User: The target is a C1q domain-containing protein from Streptomycetaceae.

Target sequence: MRDGLGFLLDVPVFVGTQTSPQSAVNGWTAISLNTTQVDTYGGHSNTVNNSRYTAQVAGYYNVCGVACWATNGTNVRAARIDVNGTVVQGTSQMFPASTTTITGVATPLRTVYLAVGDYVEVAGYQNSGVASPGLATGVASDVTSSLFVIWSHA

Starting minibinder: SLDEELAATGLTKEDISRFMNFVLRQAKKKYGKGFSKKETRDTLFEKTRKRMDPDASDKEVRETSNFVAKAASSMKKFRKYLQ

The predicted pose of the binder on its target:
């Protein structure tokens, strides 16, 4: 038997990032992920429904994400994890907005069960009353809206 | 036995199942509902190649994909797609 069987031990892993700005409605917006850092099972497209990671293998996944907003001092910024467009209870995190810095909000790490075809997103919340400046990128190379997904077990 | 063969490699039935579920989903996406056993094997070969060393020969990829197919065929849920 060839030594090439090691790939069978690989599990689904996805890391997606947002490298272009996104306007965000007043309210919740699914965060577009136009850049893929790793996607071992091909559950994401950078261009089609690009807020989603879609499970290719059923099982329990560890998921977290980050929403980064451009500077605006009004009201609240938040992030949460959604499965099939519905919030995963306990994943919402909220911060007051900032007039001088990007507001980055990370969700907790949350184990979720995903059947094949279920999809997960990080969504961002803002209630500044305007749609701009919205979700920000590029202020620093490490301040980037992101989604992290790793399969844990069946 | 197959169980002994898997144990010798350090692999479990779950490792095989995880990859085969992916292969079947990809075959359905590419060929539509009702894809054939040949289309399953072609997809298995394709996805095996993409995960192996880029320098692996076609023979190496074929032997590896055949091992996966053999292991999966011993499992009731995959047998109908492969045999």
């Amino acid at each position: 038997m060839r030594d090439g069987l090691g790939f069978l031990l690989d599990v689904p892993v996805f890391v997606g990032t947002q490298t272009s700005p996104q306007s965000a409605v007043n309210g919740w917006t699914a965060i577009s992920l136009n850049t893929t850092q790793v996607d071992t099972y091909g559950g994401h497209s950078n261009t089609v429904n690009n807020s989603r990671y879609t499970a290719q293998v059923a099982g329990y996944y560890n998921v977290c994400g980050v929403a980064c907003w451009a500077t605006n001092g009004t009201n609240v910024r938040a992030a949460r994890i959604d499965v099939n467009g519905t919030v995963v209870q306990g994943t919402s995190q909220m911060f007051p907005a900032s007039t001088t810095t990007i507001t980055g909000v990370a969700t907790p790490l949350r184990t979720v069960y995903l059947a094949v075809g279920d999809y997960v997103e990080v969504a961002g919340y803002q209630n500044s009353g305007v749609a701009s400046p919205g979700l920000a990128t590029g202020v620093a190379s490490d301040v980037t809206s992101s989604l992290f997904v790793i399969w844990s077990h069946a | 036995s197959l169980d002994e063969e898997l144990a010798a490699t350090g692999l479990t039935k779950e490792d095989i199942s995880r990859f085969m579920n992916f292969v079947l989903r990809q075959a359905k996406k590419k060929y539509g509902k009702g894809f054939s056993k040949k289309e399953t094997r072609d997809t298995l070969f394709e996805k095996t190649r993409k995960r192996m060393d880029p320098d692996a020969s076609d023979k190496e990829v074929r032997e590896t994909s055949n091992f996966v197919a053999k292991a999966a065929s011993s499992m009731k849920k995959f047998r109908k797609y492969l045999q």

All structures and outcomes here come from computational prediction, with no binding measured. How does Thr9Glu in the binder fare?

Reply: Thr9Glu scores above the start and becomes the parent sequence. Thr9, in the binder's first helix, rests against target Leu5. Glutamate keeps that contact and also reaches target Arg2, forming a salt bridge with its side chain and a hydrogen bond to its backbone. This pairing of opposite charges probably accounts for the gain.

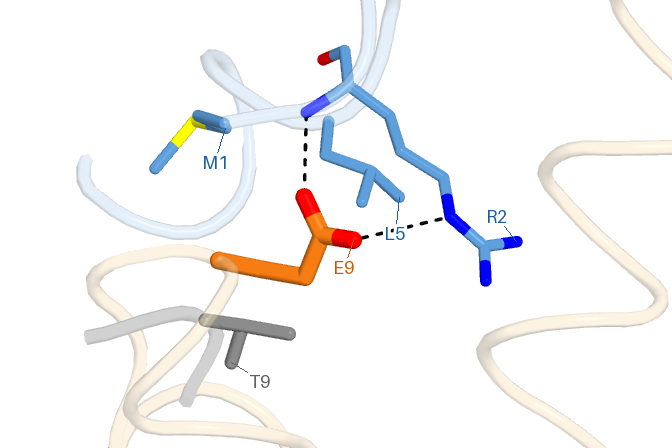
Thr9Glu, with the old side chain in gray, the new one in orange, and target Met1, Arg2 and Leu5 in blue. Here and below, any dashes link polar atoms that lie close in one sampled model; a bond that most other predictions lack is treated as absent in the text.

User: What about Arg51Tyr?

Reply: It is disfavored by the calculation, so the parent sequence stays. Arg51, in helix 3, touches target Phe7 and Thr40, hydrogen bonds to the Thr40 backbone and forms a salt bridge with target Asp10. Tyrosine preserves all but the salt bridge. That loss may contribute, though the large, rigid ring could simply suit this spot less well.

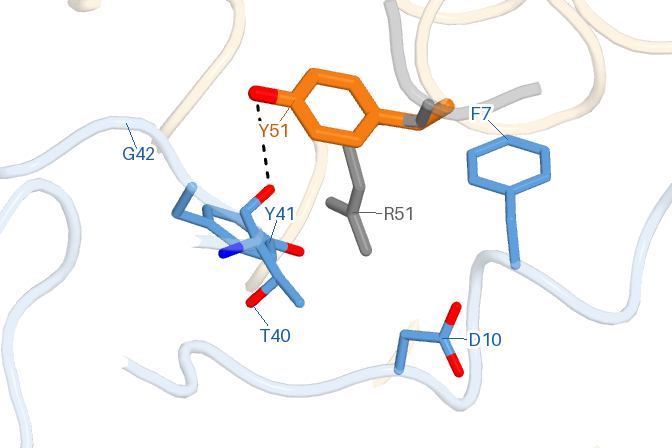
Arg51Tyr among target Phe7, Asp10, Thr40, Tyr41 and Gly42.

User: How does Gly10Val + Arg18Asn + Phe22Thr compare?

Reply: This variant scores far below the parent sequence and cannot be placed reliably on the target. Gly10 is a loop residue at the fringe of the interface. In helix 2, Arg18 hydrogen bonds to the backbone of target Leu8 and Asp10 and lies against Val57 and Trp151, while binder Phe22 meets target Tyr41 and Gln56. The shorter replacements probably cannot span these gaps, but the combination does not single out a cause.

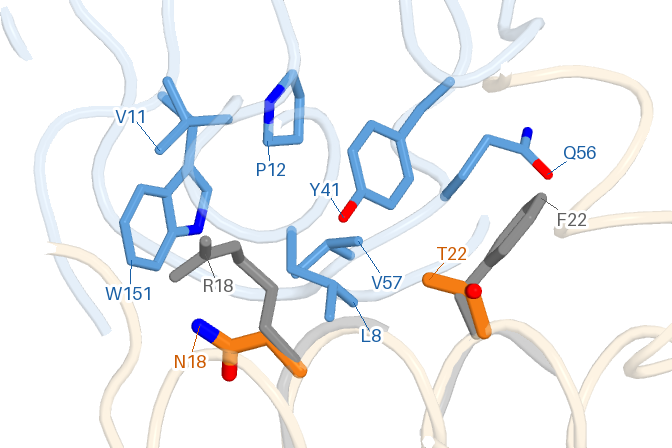
Arg18Asn + Phe22Thr overlaid on the parent pose, near target Leu8, Tyr41, Gln56 and Trp151.

User: And Arg18Val alone?

Reply: It underperforms heavily in silico, leaving no dependable bound arrangement. Valine's short side chain cannot donate arginine's hydrogen bonds to the target backbone and has less reach toward target Trp151. Since this one edit is enough, Arg18 looks like an anchor.

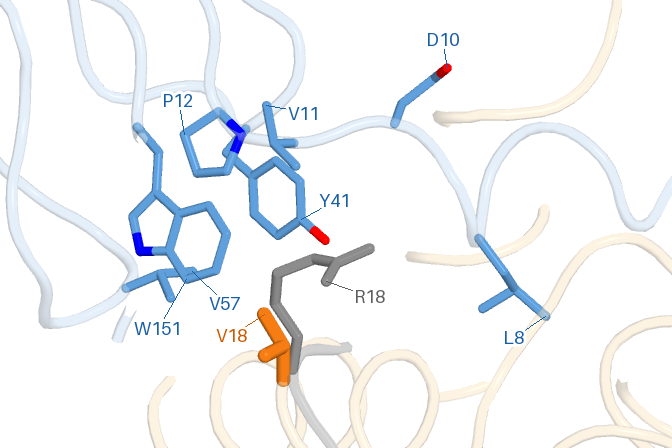
Arg18Val superimposed on the parent pose, beside target Leu8, Asp10, Val57 and Trp151.

User: What does Phe19Ile do?

Reply: The calculation strongly disfavors it, and the binder's placement becomes uncertain. In the parent sequence, Phe19 extends from helix 2 onto Phe7 and Leu8 of a short target helix. Isoleucine is also hydrophobic, so the size and flat shape of the ring seem to matter here.

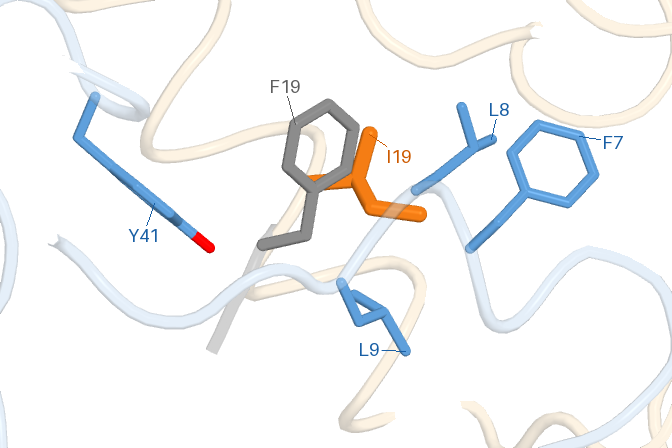
Phe19Ile with target Phe7, Leu8, Leu9 and Tyr41.

User: What happens with Leu11Val + Arg25Asn + Arg51His?

Reply: This variant scores far above the parent sequence, and all three edits are carried forward. In the binder's loop, Leu11 touches target Met1, Leu5, Leu8 and Leu9, whereas valine keeps only Leu8. Asn25, in helix 2, stays against target Val116 but lacks arginine's hydrogen bond to Gln56. His51 holds on to target Phe7 and the Thr40 backbone without the Asp10 salt bridge, so that bridge appears dispensable. Elsewhere, binder Phe22 gains target Val57 and binder Met52 gains target Gly4. The contacts do not explain so large an improvement, and no single edit can take the credit.

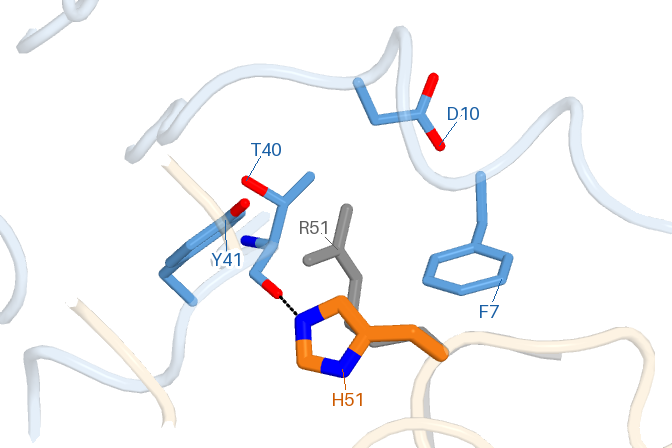
Arg51His beside target Phe7, Asp10, Thr40 and Tyr41.

User: Where does Asp15Glu rank?

Reply: It scores below the parent sequence and is dropped. Asp15, in helix 2, touches target Leu8, and the longer glutamate reaches Leu9 as well. Meanwhile, binder Val68 loses target Leu8, although these small shifts offer no clear reason for the decline.

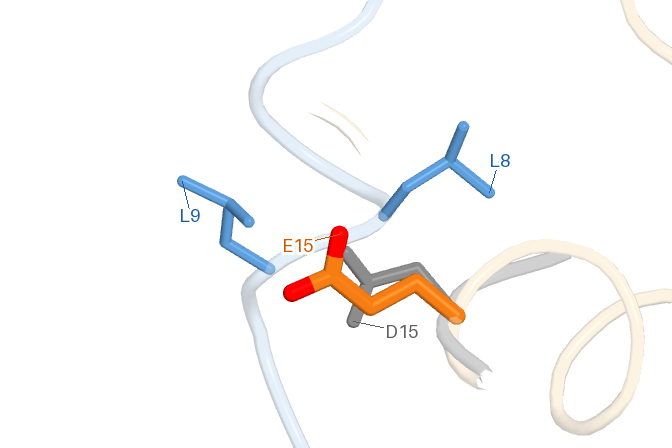
Asp15Glu next to target Leu8 and Leu9.

User: How about Glu9Met + Arg18Pro + His51Lys?

Reply: The combination is strongly disfavored by the calculation, which finds no trustworthy way to seat it. Methionine removes the negative charge near target Arg2, and lysine replaces the ring against target Phe7. Proline eliminates Arg18's hydrogen bonds and may also distort helix 2. Given Arg18Val, it is the likeliest culprit, though it is not isolated here.

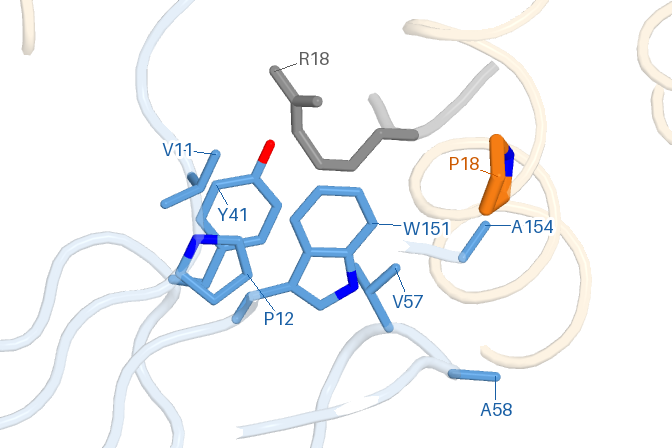
Arg18Pro laid over the parent pose, near target Val11, Pro12, Val57 and Trp151.

User: What comes of Phe22Leu + His51Phe + Glu63Asp?

Reply: It scores far below the parent sequence, with a placement too uncertain for reading new contacts. Leucine offers less surface where Phe22 meets target Tyr41, Gln56 and Val57. Phenylalanine lacks the polar ring atoms that His51 presents to the backbone of target Thr40. Aspartate shortens Glu63, a helix 4 residue with a backbone hydrogen bond to target Arg2. Any of these could contribute.

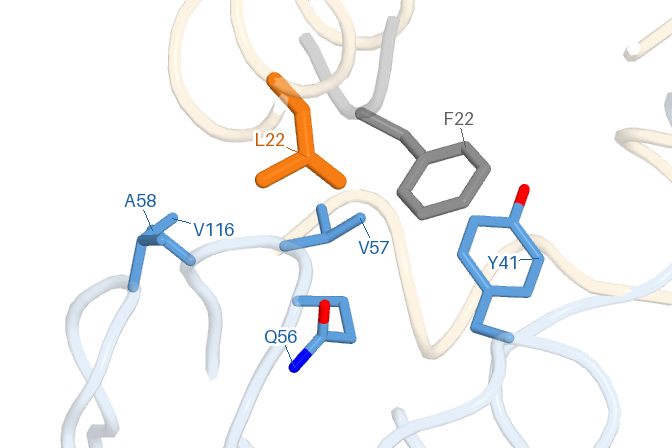
Phe22Leu mapped onto the parent pose, with target Tyr41, Gln56, Val57 and Val116.

User: How does Arg18Tyr do?

Reply: In silico it underperforms by a wide margin. Tyrosine retains the contacts with target Val11 and Trp151, adds Val57 and still hydrogen bonds to the Leu8 backbone, but the bond to the Asp10 backbone disappears. Arginine's branched tip can donate to several carbonyls at once, and a single hydroxyl is probably a poor substitute.

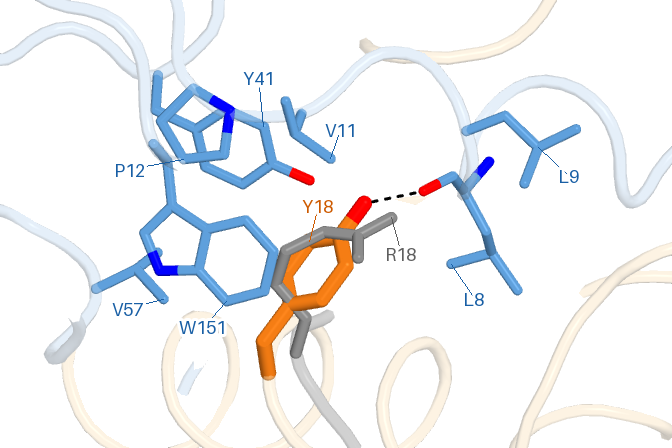
Arg18Tyr among target Leu8, Val11, Val57 and Trp151.

User: And Ile16Val?

Reply: It scores about level with the parent sequence and is not adopted. Either side chain at this helix 2 position only grazes target Leu8, which may be why trimming one carbon matters so little.

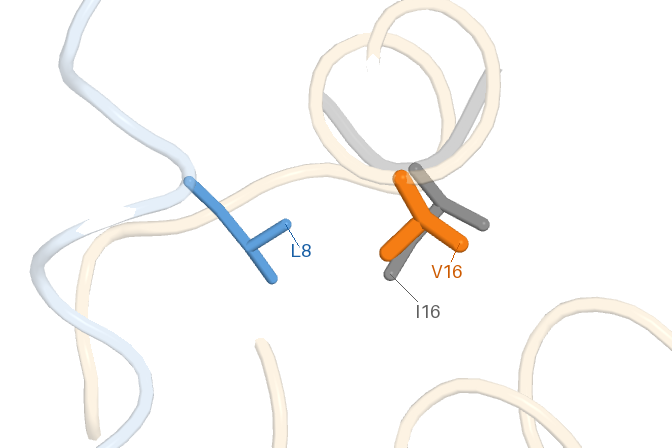
Ile16Val near target Leu8.

User: What is the result for Phe22Leu + Thr64Arg + Phe67Tyr?

Reply: The calculation has no real preference, so the parent sequence stands. Leu22 keeps target Tyr41 but gives up Gln56 and Val57. In helix 4, Arg64 maintains threonine's contact with target Phe7 and adds a hydrogen bond to the Gly4 backbone, while binder Tyr67 keeps target Leu5 and loses Arg2. Gains and losses may cancel. Leucine is thus tolerated at position 22, at least in this company.

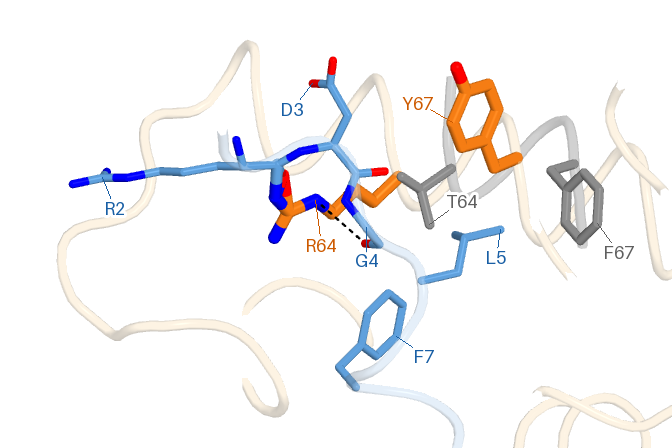
Thr64Arg + Phe67Tyr along target Arg2, Asp3, Gly4, Leu5 and Phe7.

User: What about Glu14Val + Asp15Ile + Thr64Asn?

Reply: This variant underperforms severely in silico and yields no reliable complex. In the parent sequence, Glu14 has no consistent partner, Asp15 touches target Leu8 and Thr64 touches target Phe7. Two adjacent beta-branched residues might destabilize helix 2, or asparagine might sit poorly against the target's ring, but the contacts cannot settle it.

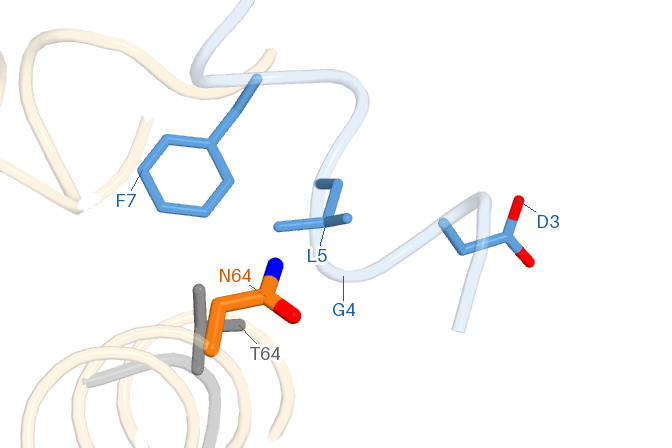
Thr64Asn with target Asp3, Gly4, Leu5 and Phe7.

User: How does Gly10Arg + Asp15Met + His51Tyr fare?

Reply: It scores far below the parent sequence. Arg10 reaches target Met1 where glycine only brushes Leu9, and Met15 adds target Leu9 to Leu8. Tyr51 keeps histidine's contacts and also leans on target Thr40. These added contacts do not account for the drop. Tyrosine at position 51 is also disfavored as a lone replacement for arginine, and losing glycine could strain the loop.

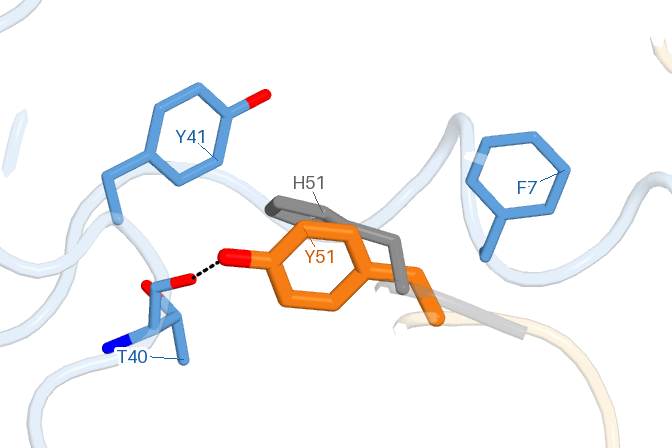
His51Tyr beside target Phe7, Thr40 and Tyr41.

User: And Ile16Leu + Ala71Leu + Ser74Arg?

Reply: This variant outperforms the parent sequence in silico and takes its place. Leu16 settles against target Leu8, which isoleucine only skims. In helix 4, Leu71 just reaches target Leu5 where alanine has no stable contact, and neither serine nor arginine at position 74 engages the target consistently. Better hydrophobic cover of the target's leucines is a plausible reason, but the edits' shares are unknown.

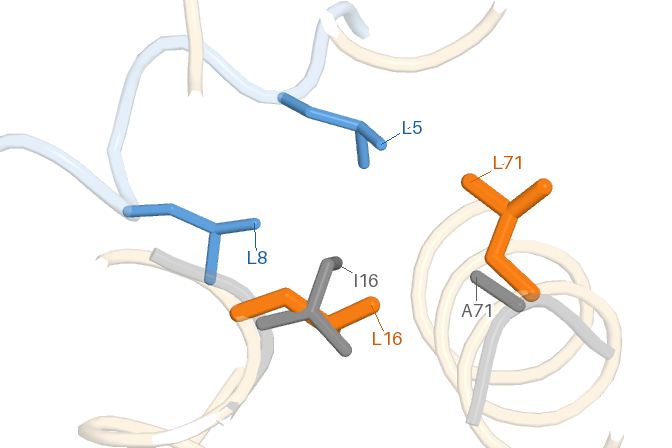
Ile16Leu + Ala71Leu near target Leu5 and Leu8.

User: What does Asp15His do?

Reply: It is neither favored nor disfavored by the calculation, and Asp15 stays. Histidine touches target Leu9 in addition to Leu8. Nearby, binder Arg18 gains a hydrogen bond to the backbone of target Leu9 while losing one to Tyr41 and its contact with target Val11. The exchange seems roughly even.

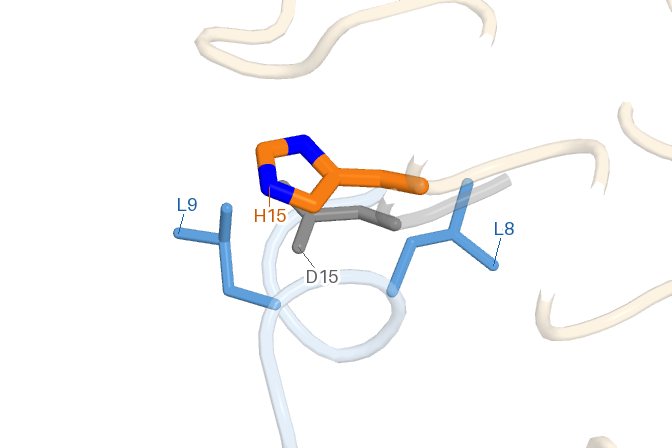
Asp15His alongside target Leu8 and Leu9.

User: How does His51Arg + Thr64Val + Phe67Gln compare?

Reply: It scores on a par with the parent sequence, which is retained. Arg51 keeps target Phe7 and the Thr40 backbone bond but loses Tyr41. Val64 still touches target Phe7, without the hydrogen bond to the Asp3 backbone that threonine makes in this parent. Gln67 keeps target Leu5 and lets go of Arg2. The preserved contacts may matter more than the lost ones.

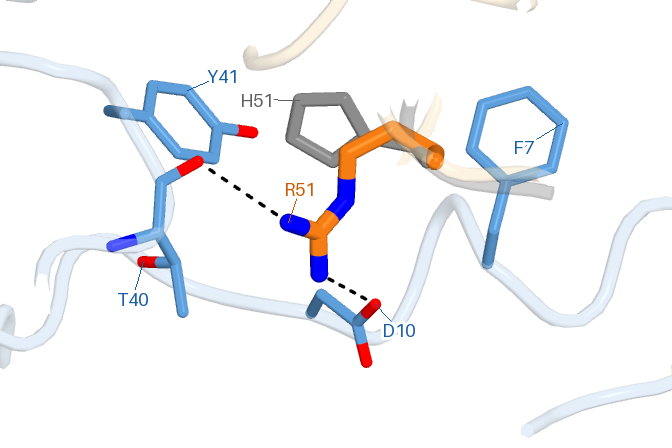
His51Arg among target Phe7, Asp10, Thr40 and Tyr41.

User: What happens with Phe19Leu + Asn25Gln + Thr64Lys?

Reply: The calculation disfavors it by a large margin. Leu19 keeps target Leu8 but no longer reaches Phe7. Gln25 stays on target Val116 without asparagine's bond to the Gln56 backbone, and Lys64 bonds to the backbone of target Gly4 instead of Asp3. Binder Arg18 also loses its hydrogen bonds to target Asp10 and Tyr41, and binder His51 trades target Thr40 for Asp10. Together with Phe19Ile, this casts suspicion on the missing ring at position 19, without clearing the other edits.

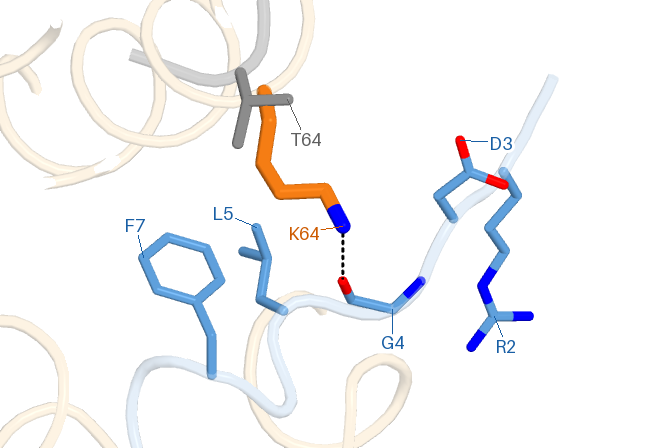
Thr64Lys beside target Arg2, Asp3, Gly4, Leu5 and Phe7.

User: Which design ranks highest overall, and what does this target want from a binder?

Reply: The best carries Thr9Glu + Leu11Val + Ile16Leu + Arg25Asn + Arg51His + Ala71Leu + Ser74Arg. It scores far above the start, and its interface is predicted with confidence.

Its sequence: SLDEELAAEGVTKEDLSRFMNFVLNQAKKKYGKGFSKKETRDTLFEKTRKHMDPDASDKEVRETSNFVAKLASRMKKFRKYLQ

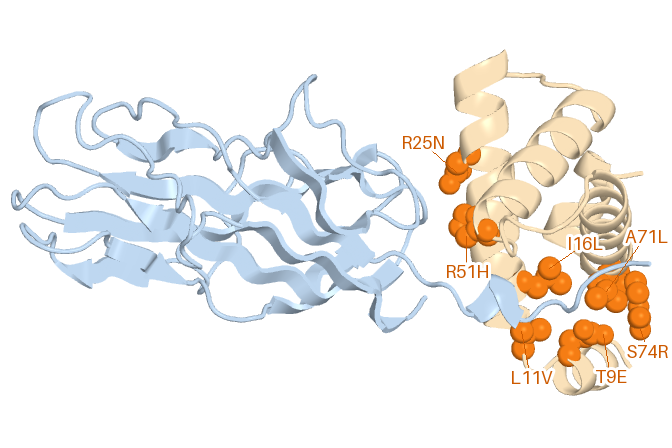
The whole complex, with the target in pale blue, the binder in pale orange and side chains that differ from the start as orange spheres.

The predictions favor a binder that covers target Leu5, Phe7, Leu8 and Leu9 with largely hydrophobic side chains and hydrogen bonds to the nearby backbone. The clearest preferences lie in helix 2: arginine at position 18, bridging the backbone of target Leu8 and Asp10 while lying on Trp151, and phenylalanine at 19, spanning target Phe7 and Leu8.

Around that core, they favor glutamate at 9, opposite target Arg2. Other preferences emerge only in combinations: aliphatic residues at 11 and 16 against target Leu8, asparagine at 25 by target Gln56 and Val116, and histidine at 51 between target Phe7 and Thr40. Binder positions 22, 64 and 67 accept some substitutions that keep their respective contacts with target Tyr41, Phe7 and Leu5.

The predictions argue against replacing Arg18, exchanging Phe19 for an aliphatic residue, and placing tyrosine at 51 or glutamate at 15. Extra contacts alone are a poor guide to better predicted binding.